Scientist: The target is a bacterial BrnT family toxin: MQFSSFQWDAGNWPKCGAHGLTKQEIEAVFHAGPGIAPDLKHSASEIRQIAVGRASNGRPVFIAFVLRRIDRMILVRPVSARYMHAKEAKRYETQSSNS

The starting minibinder is: MLADEYERLRKAGAPAEQAATGAIAKLAVLLIRIASQPGKRRKVEKVRKTVEKTAEYMPPDERREFLSIIQDAIENVLAQ

Structure prediction before any mutation:
Amino acid sequence: MQFSSFQWDAGNWPKCGAHGLTKQEIEAVFHAGPGIAPDLKHSASEIRQIAVGRASNGRPVFIAFVLRRIDRMILVRPVSARYMHAKEAKRYETQSSNS
Amino acid sequence: MLADEYERLRKAGAPAEQAATGAIAKLAVLLIRIASQPGKRRKVEKVRKTVEKTAEYMPPDERREFLSIIQDAIENVLAQ
């Protein structure tokens, strides 16, 4: 039996990859130990989180995700993923080098 | 990394449910990384200590759900 830490279905894919990231690239960000923070802009019906890290090409990315509980498992469900804009990337680079 | 995310969010003003969800998210993602590393059993034991400490700060309903979710996630990592 293969375990998956991620939930993908028609509700979040291919929509989550609209900006060019593949499922594999998104999952790789999570395996590499991204920064995690609450999504303060979105607090309506489902509490969202933001993962910040780097894609395989080294570019900084934002991934918005939610947690889903299925059959005693907790899964990461990415809902959008994109490369950081230039100003965001500069701030991210400064913060990660100062850590 | 082993910092208490629940406490951090509560001090920043988050309601208990939001703080618990944030703590679960950070620990779940940490466990994803640990699952592919050598020495995962020792690293998981550090996570268990963080889980126990974090749970002490939670209201009963949030504590029960938090413990159930993270303990299951830990067992899944150790079974891989």
């Amino acid at each position: 039996m293969q375990f998956s830490s991620f939930q993908w279905d028609a509700g979040n894919w291919p929509k989550c990859g609209a900006h060019g990231l593949t499922k594999q690239e998104i999952e790789a960000v999570f395996h590499a130990g991204p920064g995690i923070a609450p999504d303060l802009k979105h607090s309506a019906s489902e509490i969202r989180q933001i993962a910040v890290g780097r894609a395989s090409n080294g570019r900084p990315v934002f991934i918005a995700f939610v947690l889903r509980r299925i059959d005693r498992m907790i899964l990461v469900r990415p809902v959008s993923a994109r490369y950081m804009h230039a100003k965001e990337a500069k701030r991210y680079e400064t913060q990660s080098s100062n850590s | 990394m082993l910092a208490d995310e629940y406490e951090r969010l509560r001090k920043a003003g988050a309601p208990a449910e939001q703080a618990a969800t944030g703590a679960i998210a950070k620990l779940a993602v940490l466990l994803i990384r640990i699952a592919s590393q050598p020495g995962k059993r020792r690293k998981v034991e550090k996570v268990r200590k963080t889980v126990e400490k974090t749970a002490e700060y939670m209201p009963p309903d949030e504590r029960r759900e938090f413990l159930s979710i993270i303990q299951d996630a830990i067992e899944n990592v150790l079974a891989q």

Colleague: All structures and binding effects here are inferred by computation rather than measured.

Scientist: Binder D72, on helix 4, forms salt bridges with target R69 and R72. What does D72W do?

Colleague: It ranks worse than the starting design, which remains our template. Tryptophan lies against target R72 and hydrogen-bonds to its backbone, but the salt bridges go, as does the hydrogen bond from binder S68 to target R69. New contacts from binder I32 and R33 apparently cannot compensate.

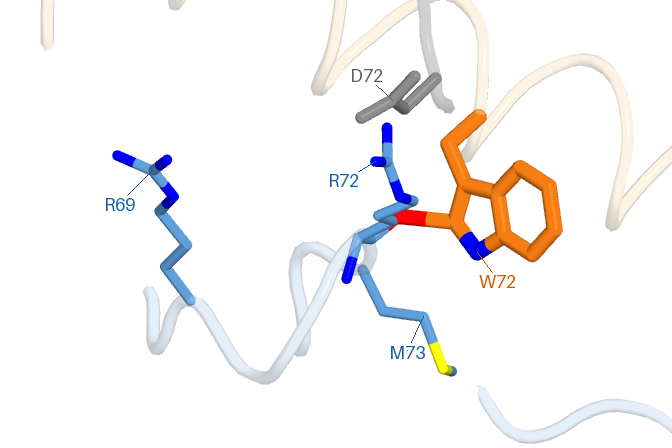
D72W is shown near target R69, R72 and M73, with the old side chain gray, the new one orange and target residues blue. Each close-up shows one of several predicted models, with close polar atoms joined by dashes; some don't hold up in repeat predictions, and the text doesn't count them.

Scientist: And V29L/N76Q? On helix 2, binder V29 meets target F30, P34 and I36; on helix 4, N76 grazes target R72 and M73.

Colleague: That mutant scores far below the template. Leucine trades target P34 for F65, glutamine rests on target M73, and binder I24 loses target L67. The larger leucine may disturb the hydrophobic fit, though either mutation could be responsible.

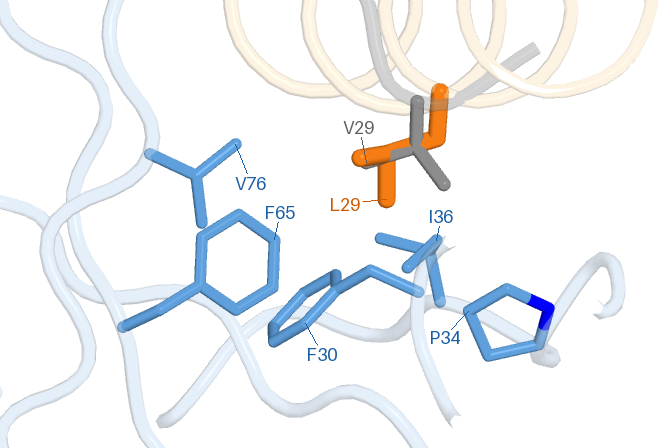
V29L is shown among target F30, P34, I36, F65 and V76.

Scientist: What about E17K/I70M? Binder E17, on helix 2, brushes target I47, while I70, on helix 4, has no lasting target contact.

Colleague: It ranks better and becomes the template. Lysine still only brushes target I47, and methionine makes no steady contact, so the contacts explain neither the gain nor which mutation supplies it.

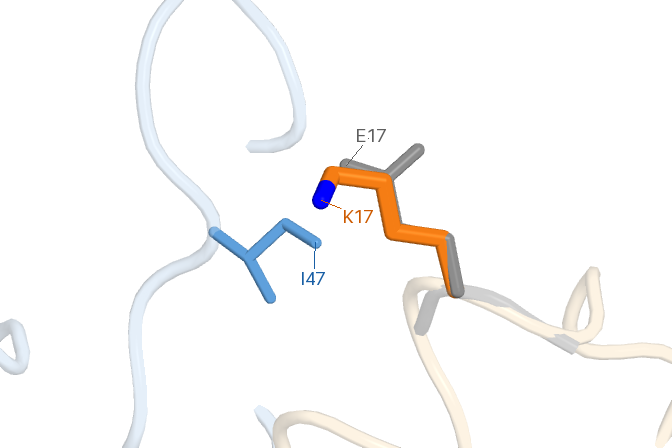
E17K is shown beside target I47.

Scientist: Binder K26, on helix 2, just reaches target I36. How does K26F fare?

Colleague: It is computed to be strongly unfavorable, and the binder has no reliable placement. Perhaps a bulky, rigid ring cannot fit where the flexible lysine does.

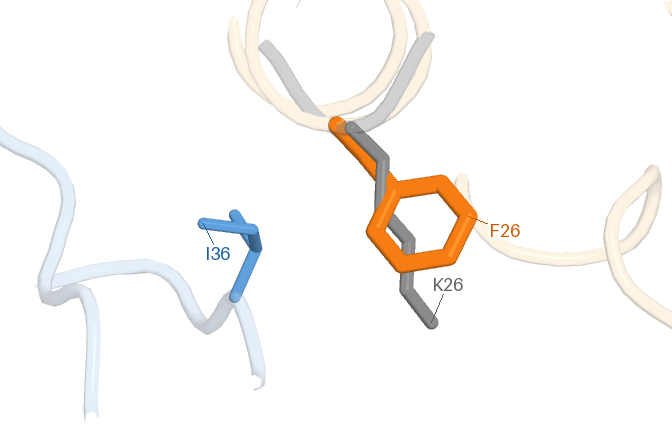
K26F is overlaid on the template's pose near target I36.

Scientist: Binder A14 sits in a loop, with no steady hold on the target. What happens with A14M?

Colleague: This is expected to help, and it joins the template. Methionine reaches target P38, probably because its longer nonpolar chain spans a gap to the proline ring that alanine cannot.

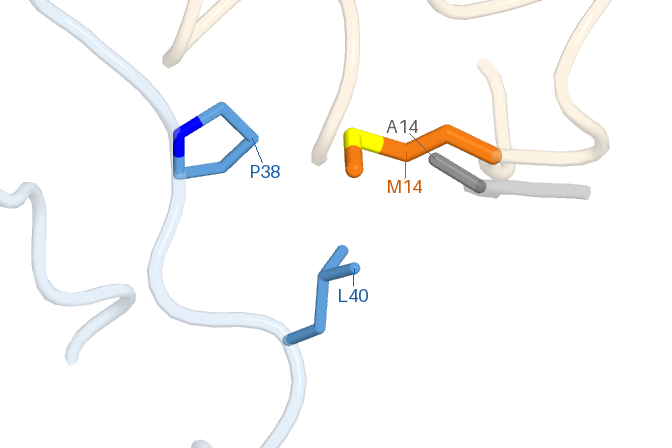
A14M is shown with target P38 and L40.

Scientist: What of I32M? Binder I32, on helix 2, lies against target S5, F6 and H31.

Colleague: It scores below the template. Methionine keeps those partners and adds target V76, and binder R33 gains target G33, but binder V29 loses target F65. The branched isoleucine may support the neighboring packing better than a flexible chain.

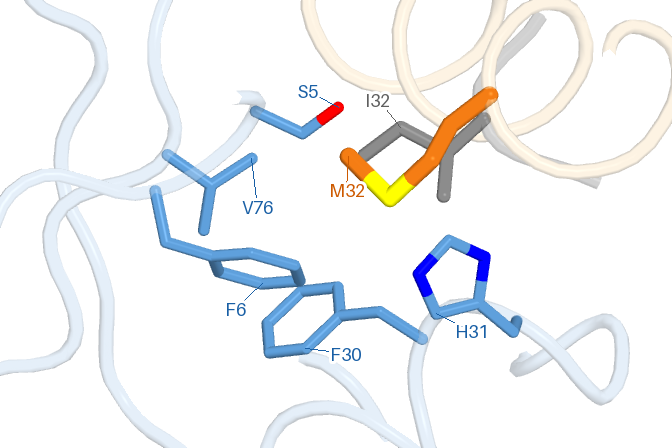
I32M is shown among target S5, F6, F30, H31 and V76.

Scientist: On helix 4, binder E75 makes a salt bridge with target R72. How about E75L?

Colleague: It ranks far worse, and no dependable complex emerges. Leucine cannot pair with arginine's positive charge, which suggests that the salt bridge matters.

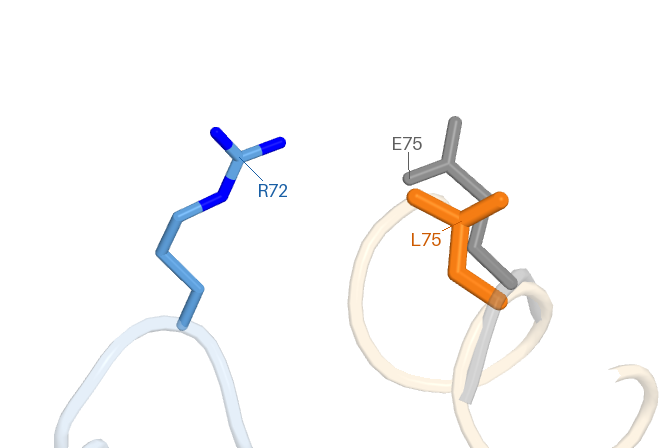
E75L is overlaid on the template's pose beside target R72.

Scientist: Take L9Y/K17W. Binder L9, on helix 1, touches target P38, and binder K17 has no persistent contact in this template.

Colleague: The pair is expected to hurt considerably. The binder shifts, with tyrosine on target I47 and tryptophan on target R69 and I74. Binder M14 moves from target P38 to I47, while binder Q18 and V29 lose target I47 and F65, respectively. One or both large rings may favor a poorer alignment.

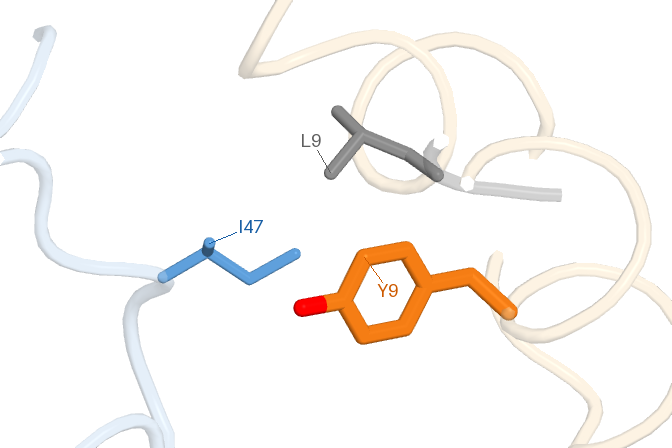
L9Y is shown near target I47, with the old binder overlaid on the new pose.

Scientist: And T21L/A28S, both on helix 2? Binder T21 rests on target I47, and binder A28 skims target I74.

Colleague: That mutant falls far below the template and cannot be placed with confidence. Leucine might crowd its neighbors, or polar serine might suit a hydrophobic patch poorly; their effects cannot be separated.

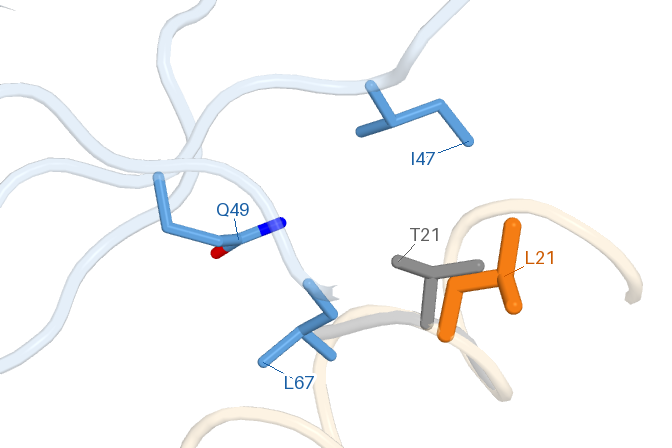
T21L is overlaid on the template's pose near target I47, Q49 and L67.

Scientist: Binder I24, also on helix 2, contacts target L67. What does I24L do?

Colleague: It is computed to be very unfavorable. The binder shifts, leucine finds no steady partner, and binder I32 and Q80 lose target F6 and F3, respectively. Since leucine and isoleucine are isomers, the position of the branch probably matters more than hydrophobicity alone.

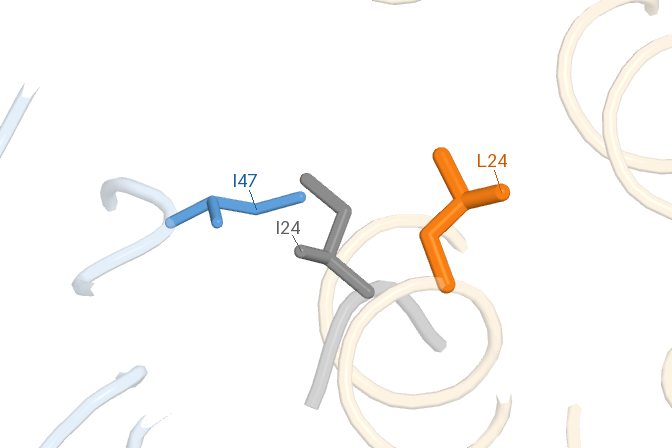
I24L is shown with target I47, with the old binder overlaid on the new pose.

Scientist: Back at binder D72, paired with target R69 and R72, what about D72Q?

Colleague: It ranks far worse. Glutamine still leans on target R72 but forms no salt bridges. As with tryptophan, the missing negative charge is the likely cost, and polarity alone seems no substitute.

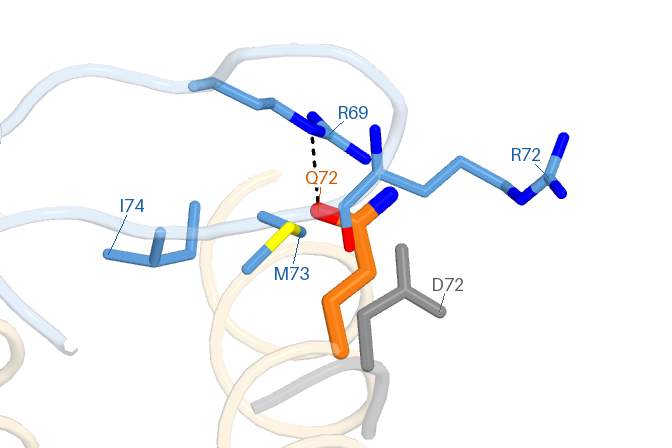
D72Q is shown with target R69, R72, M73 and I74.

Scientist: Binder G22, on helix 2, has only a glancing contact with target Q49. How does G22F compare?

Colleague: It scores above the template and is carried forward. The ring settles against target I36, A37, P38 and Q49. It probably buries a largely nonpolar strand surface that glycine, lacking a side chain, leaves uncovered.

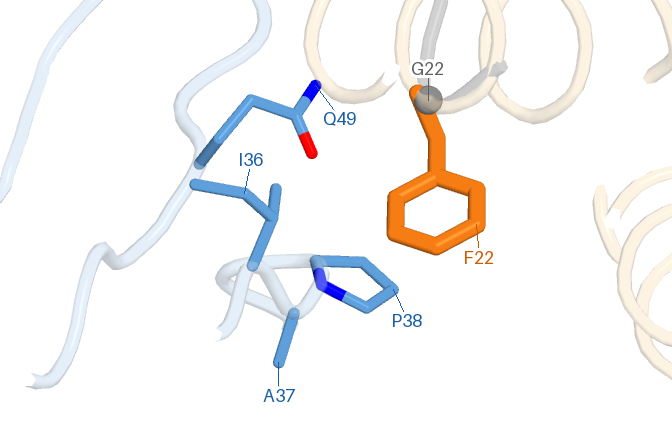
G22F is shown with target I36, A37, P38 and Q49.

Scientist: Consider A25W/Q80W. Binder A25, on helix 2, sits against target Q49, F65 and L67, and the binder's terminal Q80 touches target F3.

Colleague: This mutant ranks much worse. The binder adopts a different pose, with its W25 against target F30, I36, F65, L67, I74 and V76 and its W80 lacking steady contact. Alanine's space may be too tight for tryptophan, although losing target F3 could also contribute.

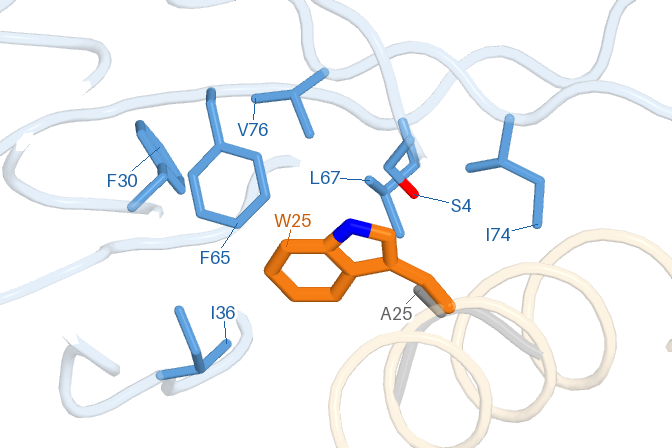
A25W is shown among target F30, I36, F65, L67, I74 and V76, with the old binder overlaid on the new pose.

Scientist: Binder K26 now rests against target I36. What about K26V?

Colleague: It scores about level, so the template keeps lysine. Valine also contacts target I36. The charge therefore seems dispensable, and phenylalanine's problem is more likely size or shape.

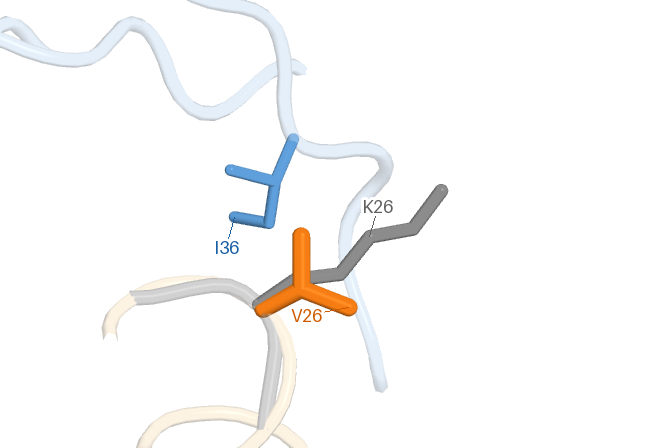
K26V is shown beside target I36.

Scientist: And F22Y/D61E? Binder F22 covers target I36, A37, P38 and Q49, while binder D61, on helix 4, has no regular target partner.

Colleague: Together they are computed to be roughly neutral, and the template stands. Tyrosine preserves the packing and adds a hydrogen bond to the backbone of target I36; glutamate makes no steady contact. The new bond may merely repay the cost of taking the hydroxyl out of water.

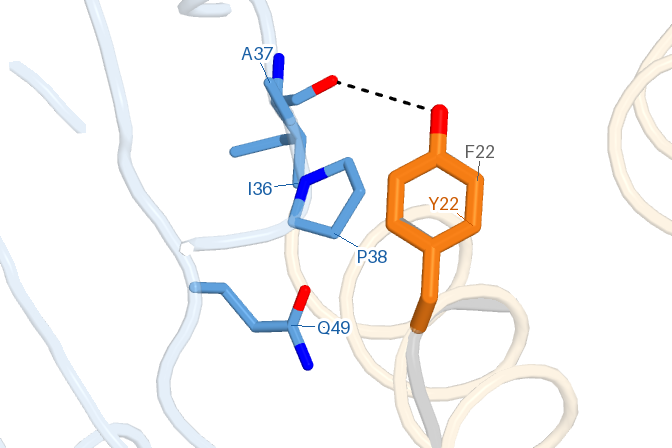
F22Y is shown with target I36, A37, P38 and Q49.

Scientist: What happens with E75W/N76E? Binder E75 pairs with the charge of target R72, and binder N76 hydrogen-bonds to that arginine's backbone.

Colleague: It is expected to hurt badly, and the binder's position becomes uncertain. Losing the salt bridge would fit the E75L result, with an acid next door unable to replace it, but N76E may carry its own cost.

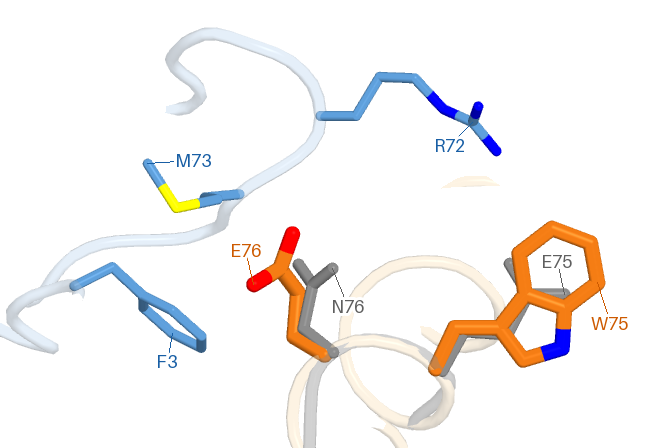
E75W/N76E is overlaid on the template's pose near target F3, R72 and M73.

Scientist: How about K17L/D72S? Binder K17 lightly touches target I47, and binder D72 bridges to target R69 and R72.

Colleague: It scores far below the template, with no trustworthy arrangement of the complex. Serine lacks the negative charge, like the other replacements for binder D72, so that is a plausible cause, though K17L may contribute.

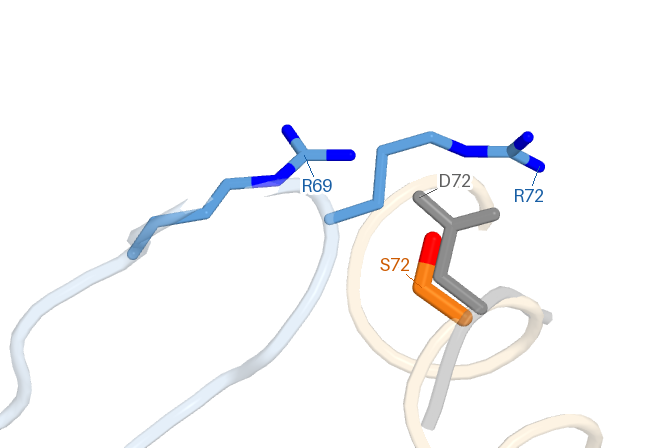
D72S is overlaid on the template's pose near target R69 and R72.

Scientist: Which design is best overall?

Colleague: The one carrying A14M/E17K/G22F/I70M, which ranks far better than the start and has a confidently predicted interface. Its sequence is: MLADEYERLRKAGMPAKQAATFAIAKLAVLLIRIASQPGKRRKVEKVRKTVEKTAEYMPPDERREFLSIMQDAIENVLAQ

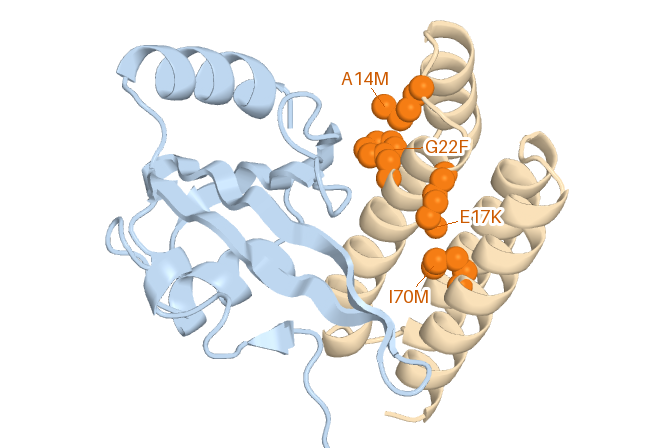
The final complex is shown with the target pale blue, the binder pale orange and the side chains of A14M/E17K/G22F/I70M as orange spheres.

Scientist: What does this target want from a binder?

Colleague: The predictions favor a closely fitted hydrophobic face on helix 2. That means isoleucine at binder position 24 against target L67 and I74, a small alanine at 25 against target Q49, F65 and L67, valine at 29 against target F30, P34, I36 and F65, and isoleucine at 32 against target S5, F6 and H31. Binder Q18 and T21 extend this face over target I47.

Added bulk is favored around target P38, which binder L9 already touches: methionine at binder position 14 and an aromatic ring at 22. On helix 4, the predictions favor acidic side chains at 72 and 75, the former facing target R69 and both facing target R72, supported by hydrogen bonds from binder S68 and N76.

They argue against removing those charges, reshaping the binder's isoleucines at 24 and 32, or putting phenylalanine at 26, where lysine or valine serves. Larger residues at binder positions 9, 21, 25 and 29 also look risky, though that evidence comes only from paired mutations.